# A helical minibinder on the acidic face of RraB

A glutamate projects from a strand of the target, Regulator of ribonuclease activity B (RraB), into a site where acidic and aromatic side chains mingle.

Target sequence: MKDQIILAQQDTNAIIQELLEDGSDPHALYIIEHHVSSQDFDKLEKIAVEAYKLGYEATDPDEDVDDAGNVVIGFDIIAESPLNAELINAQIAEILTLTVQFGVNYDGWGTYFEDGSDDDFDEVELMETLH

Starting binder, 77 residues: SRAELLEKRVKAFFRFADRNRALGRSPSAVGRRYRRLFLAALAQGNLELARRMYRFVAARYPGEAEKVYRRYPEVLN

Computed backbone of the complex, before any changes:
Amino acid sequence: MKDQIILAQQDTNAIIQELLEDGSDPHALYIIEHHVSSQDFDKLEKIAVEAYKLGYEATDPDEDVDDAGNVVIGFDIIAESPLNAELINAQIAEILTLTVQFGVNYDGWGTYFEDGSDDDFDEVELMETLH
Amino acid sequence: SRAELLEKRVKAFFRFADRNRALGRSPSAVGRRYRRLFLAALAQGNLELARRMYRFVAARYPGEAEKVYRRYPEVLN
């Protein structure tokens, strides 16, 4: 587990640096999306409950098909967080620990460029409802 | 501007997708972000950006690209 956590945290500084080099706002609050997946929906329901108890939010699940033809279900565990490596790495360690405990995949994390405006992600959420 | 913001979000998405692919991670994280940003490009009327994302994802994650193509074939051919 410790080696998995270290590997999952290895790109955090590079990801932050890339965003800042592109001009992303160093002082914004970011939506940090940690993706988890499993073939077993019951395990995902359990991890979502535990993530909620820890103060995270979770998106609705999606179904996908992997290269072997198996149905894989996935969703994001959401944190609103400063763009700070120590804080994001703490989220990774906490969520990865849950994924190991419940036997689901941790698929990494990502976030979105922020230019200091306060409303652009509300538009992305609205677009999801238009499908 | 909104258009510049979306362009930068798509740039970060391409890096995210390449990282996830290099690590052998599930395609579902990439697929979710792709669909979200693709729809944002359509909402802005930026078909060039939407098609650029489609080409990128189709080359790397054909199943994720096919899900969007089925929904919006006229935009993507």

Binder helix 1 runs along a target helix bearing D11, E18 and D22, and along the target's stretch from D107 to D115. Binder helix 2 crosses the target's strands, where its R33 and R36 both pair with that glutamate, E33. All structures and effects on binding here are computed, not measured. Each round edits the working design, the best variant so far, and is compared with it.

## The strand glutamate and its surroundings

Round 1 tries R33→N, and computed binding goes down sharply. Binder R33 forms a salt bridge with target E33, hydrogen-bonds to the target backbone at E33 and G110, and rests against target Y112. Asparagine probably lacks the reach and charge for this role, though the variant cannot be placed reliably enough to tell.

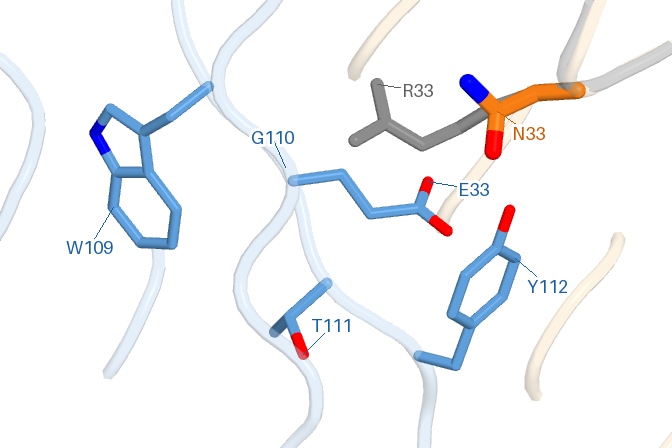
R33→N laid onto the earlier pose, with the old side chain in gray, the new one in orange, and target E33, G110 and Y112 among the residues in blue. Throughout, dashed lines are the polar contacts of just the one model drawn; only those that persist from model to model count as bonds in the text.

Round 2 pairs A12→H with R33→K, and computed binding goes up by a wide margin. Where binder A12 only grazes target L19, histidine lies against E18 and L19 and hydrogen-bonds to D22. Binder K33 keeps the salt bridge to target E33, meets H35 and hydrogen-bonds to Y112. Better filling at position 12 is a plausible contributor, but the two effects are not separated. Both edits enter the working design.

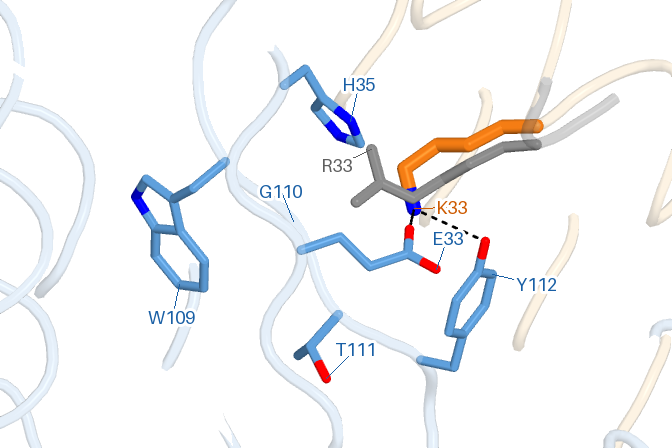
R33→K beside target E33, H35 and Y112.

## The middle of binder helix 1

With F16→H and R19→E in round 3, computed binding goes far down. In the working design, F16 touches target H35 and W109, while R19 lies against target I15 and pairs with D11 and E18. The variant has no dependable pose. A glutamate between those acids would likely be repelled, although the more polar ring at position 16 may also cost something.

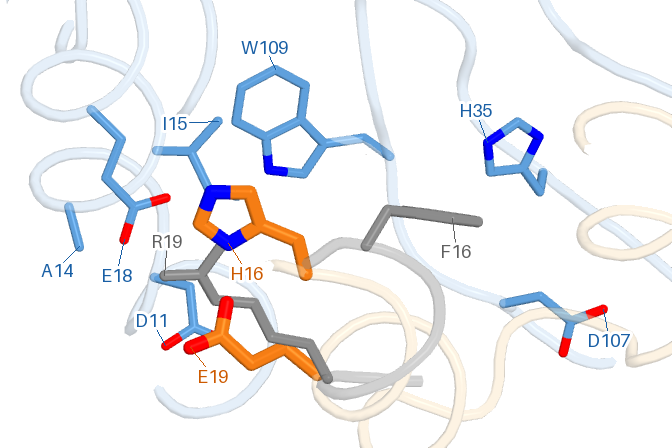
F16→H and R19→E laid onto the earlier pose, near target D11, E18, H35 and W109.

Round 4 makes F16→W alone, and computed binding goes down. The indole hydrogen-bonds to the backbone of target W109 and lies against W109 and G110, but binder residues 16 and 33 both lose their packing against target H35. The larger ring may disturb the fit there by more than its hydrogen bond repays.

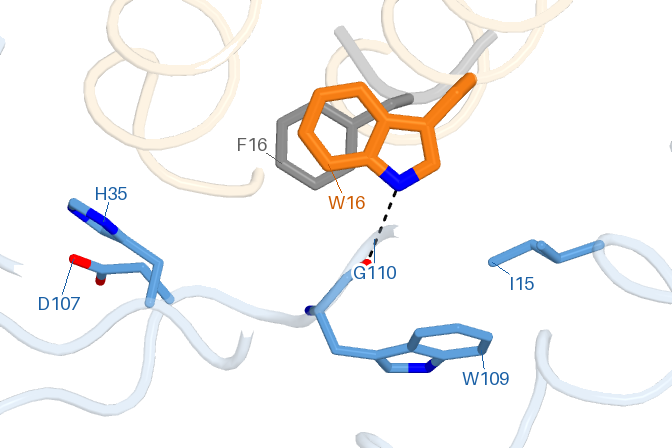
F16→W beside target H35, W109 and G110.

R15→H, in round 5, leaves computed binding about level. Binder R15 forms a salt bridge with target E18, which histidine scarcely reaches, and binder R19 also loses its bridge to target D11. These pairings appear dispensable here, or are offset by a new contact between binder L37 and target Y112. The working design keeps R15.

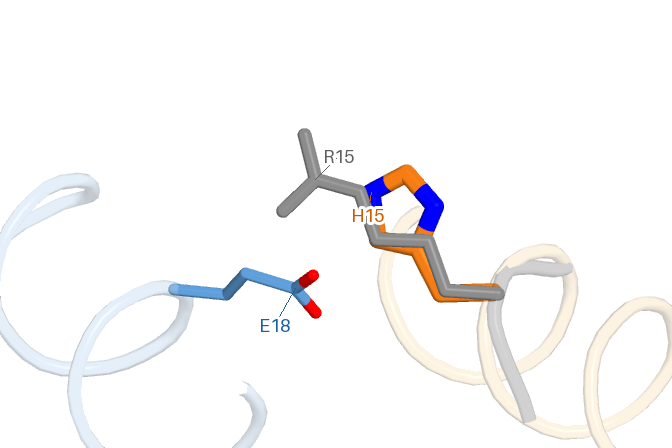
R15→H opposite target E18.

Computed binding goes down in round 6, which combines K8→R and H12→A. Binder R8 keeps the lysine's contacts with target F113 and the D22 backbone, and adds a salt bridge to D115. Alanine gives up the histidine's hold on target E18, L19 and D22. That loss fits a useful role for binder H12, though R8 may share responsibility.

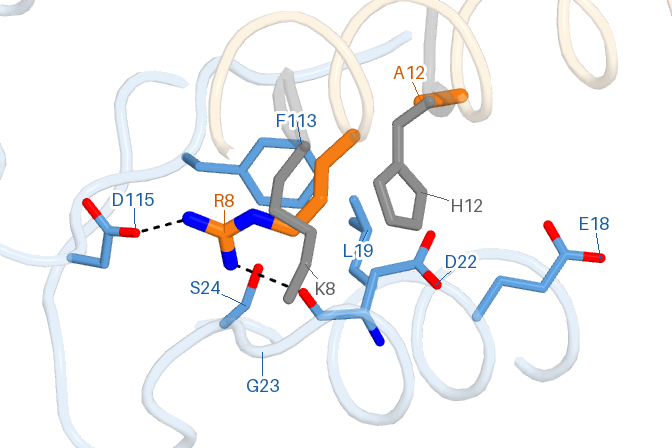
K8→R and H12→A among target E18, L19, D22, F113 and D115.

Round 7 introduces R19→Q and K33→S, and computed binding goes down steeply. Binder Q19 touches target I15 and E18 but cannot reproduce the arginine's salt bridges. Binder S33 holds target E33 by a hydrogen bond and no longer reaches H35 or Y112. The pose shifts, and binder K11 leaves target D22. Removing positive charge from two acidic patches is a likely cause, with each edit's share unknown.

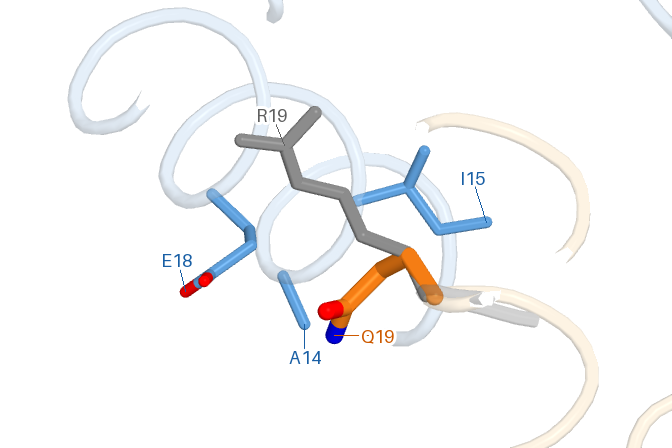
R19→Q near target A14, I15 and E18, with the old binder laid onto the new pose.

## The target's long loop

In round 8, R9→M and R36→S together leave computed binding roughly unchanged. Binder R9 lies against target Y112 and F113 and pairs with E114, whereas methionine settles on target F121. Serine drops the salt bridges from binder R36 to target E33 and D76. The pose shifts and binder L5 also reaches target F121, but the contacts do not readily explain why so much loss is tolerated. Neither edit is kept.

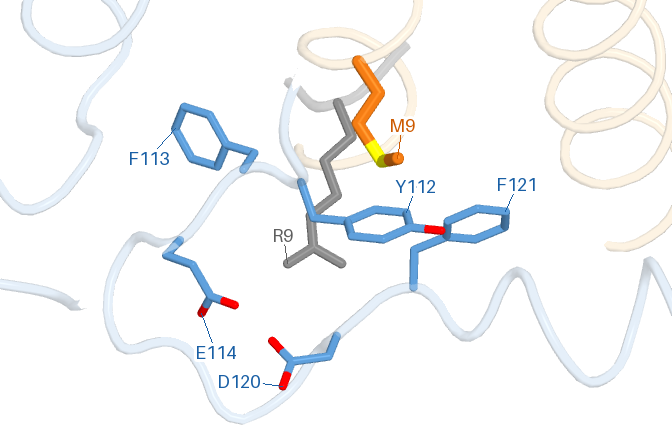
R9→M beside target Y112, F113, E114 and F121.

S1→E and L5→G send computed binding down in round 9. The new binder glutamate uses its backbone to hydrogen-bond to target D115, which serine only brushes. Glycine removes the leucine side chain that rests on target F113 and D115. Lost packing and a floppier helix are reasonable explanations, as is added negative charge beside an acidic loop.

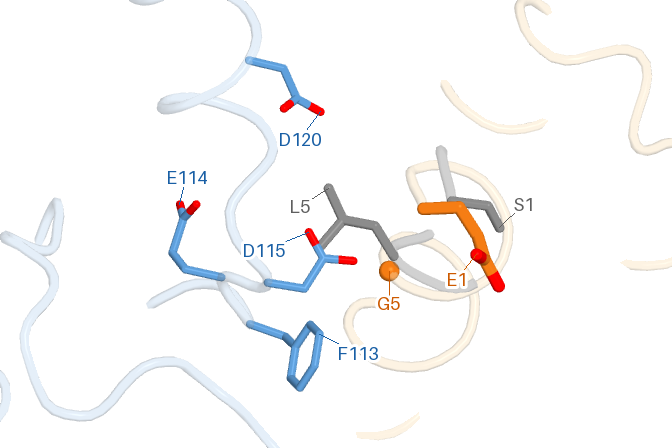
S1→E and L5→G near target F113, E114 and D115.

Round 10 tests A40→R, and computed binding holds about steady. Alanine has no lasting contact with the target, while arginine reaches target L126 without forming a salt bridge. Touching this outer stretch of loop seems to add little, and the working design keeps A40.

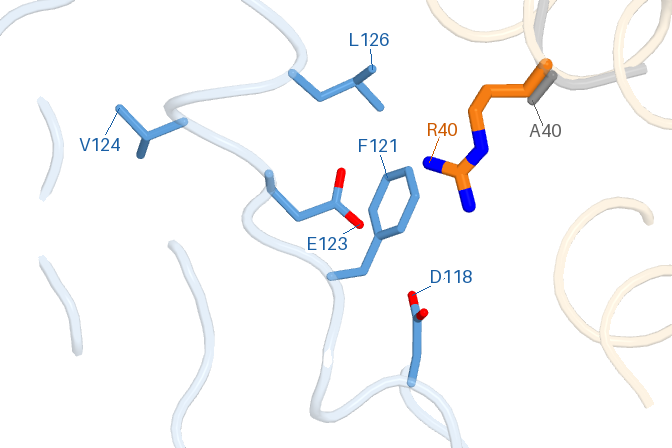
A40→R near target F121, E123, V124 and L126.

Computed binding goes down with L5→N and R25→N in round 11. Binder N5 only skims the target's F113 and D115, against which leucine sits. Binder N25 hydrogen-bonds to the backbone of target D107 but loses the arginine's charge and its contact with G108. Together with round 9, this suggests that position 5 favors a sizeable nonpolar side chain, although neither round isolates it.

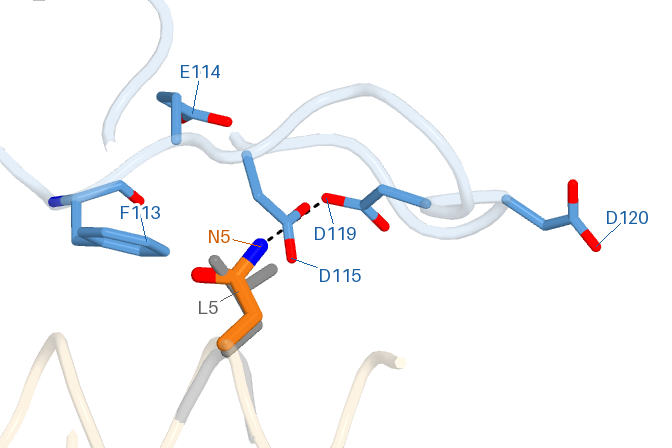
L5→N beside target F113, E114, D115 and D119.

## From the target helix to the D107 backbone

Round 12 brings H12→W and E64→N, and computed binding goes down. Tryptophan preserves the contacts with target E18, L19 and D22 and adds F113, but binder R15 loses target E18 and binder K11 no longer lies against target D22. The other edit removes a negative charge close to target D64, which would ordinarily help. Crowding by the indole is therefore a plausible cause, though unproven.

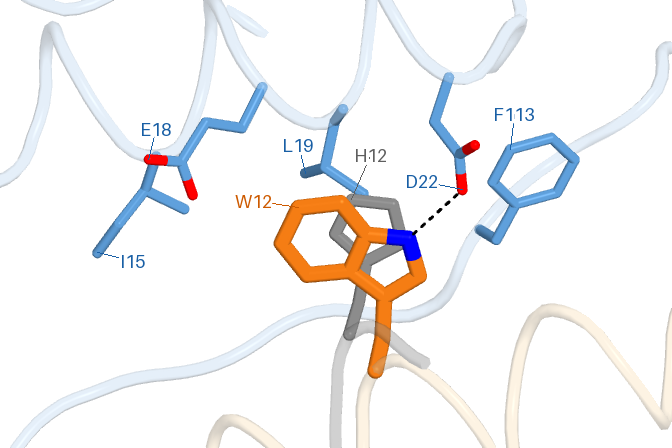
H12→W among target E18, L19, D22 and F113.

With N20→Q in round 13, computed binding goes up. Both amides hydrogen-bond to the backbone of target D107, so the local contact does not explain the gain. Elsewhere, binder K8 and R32 gain salt bridges to target D22 and D62 respectively, while binder R15 loses its bridge to target E18 and binder F16 leaves target W109. The extra methylene may let the binder settle differently while preserving the hydrogen bond. Q20 joins the working design.

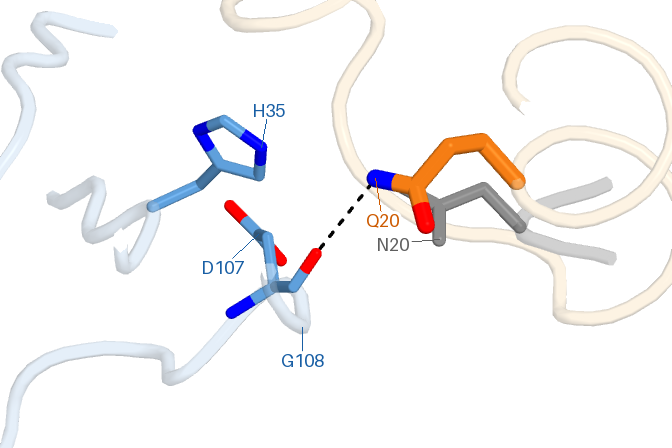
N20→Q near target H35, D107 and G108.

## Binder helix 2 and neighboring helices

Round 14 combines R9→M and K33→T, and computed binding goes down heavily. The edits remove the binder's charged partners for target E114 and E33, and no trustworthy pose emerges. Because M9 is tolerated in round 8, albeit in another background, suspicion falls on threonine, which is short, uncharged and poorly suited to a helix.

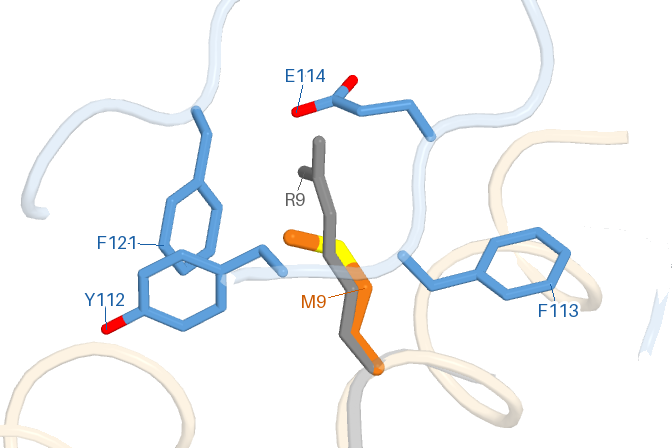
R9→M laid onto the earlier pose, beside target Y112, F113, E114 and F121.

Computed binding hardly moves with L47→V in round 15. Neither side chain, on binder helix 3, makes sustained contact with the target, which probably accounts for the indifference. Binder L39 picks up a contact with target E128 to no evident benefit, and the working design keeps L47.

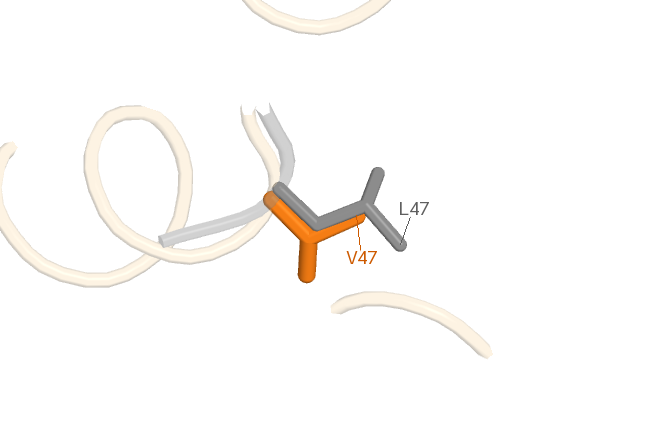
L47→V, with no target residue close enough to be drawn.

In round 16, K8→R and K33→H take computed binding down. Binder R8 stays on target F113 but loses the lysine's contacts with D22. Binder H33 hydrogen-bonds to target E33 and Y112 and lies against H35, yet forms no salt bridge. These contacts may partly replace the lysine's charge, which would fit a milder drop than in the rounds with asparagine, serine or threonine there. Either edit could contribute, and neither is kept.

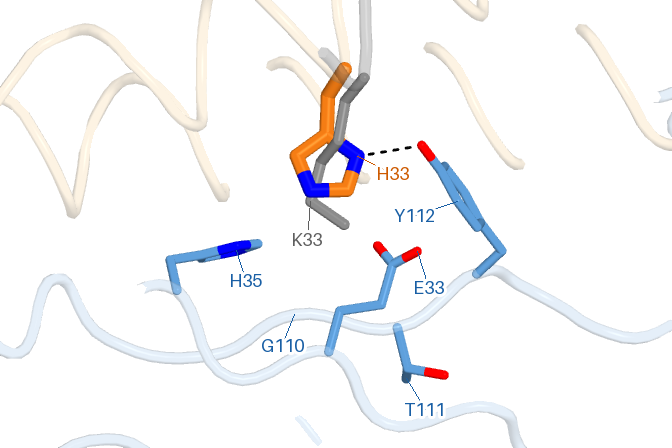
K33→H beside target E33, H35 and Y112.

## The whole interface

The best design overall carries A12→H, N20→Q and R33→K, and its computed binding is far above that of the start.

Final sequence: SRAELLEKRVKHFFRFADRQRALGRSPSAVGRKYRRLFLAALAQGNLELARRMYRFVAARYPGEAEKVYRRYPEVLN

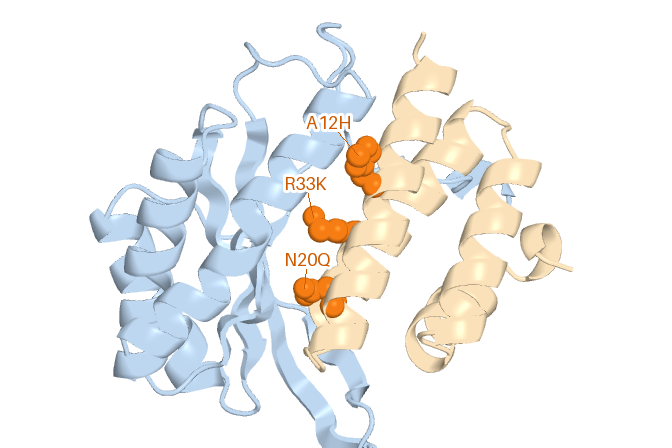
The final complex, with the target in pale blue, the binder in pale orange, and the side chains from A12→H, N20→Q and R33→K as orange spheres.

The predictions favor a long, positive side chain at binder position 33, facing target E33. Lysine and arginine both form the salt bridge, and no round compares them in isolation. Every variant with a short, neutral residue there fares far worse.

Along binder helix 1, they favor histidine at 12 against target E18, L19 and D22, phenylalanine at 16 against target H35, and glutamine at 20 against the target's D107 backbone. Leucine at 5, on target F113, and arginine at 19, between target D11 and E18, also look worth keeping. The preferences at 16 and 20 rest on single edits, while those at 5, 12 and 19 are inferred from pairs.

Binder positions 9, 15, 36, 40 and 47 tolerate the substitutions tried without a predicted gain, so even on this acidic target, positive charge seems to matter only in particular places. The predictions argue against removing it at 33 or 19, trimming the side chains at 5 or 12, and enlarging the rings at 12 or 16 to tryptophan.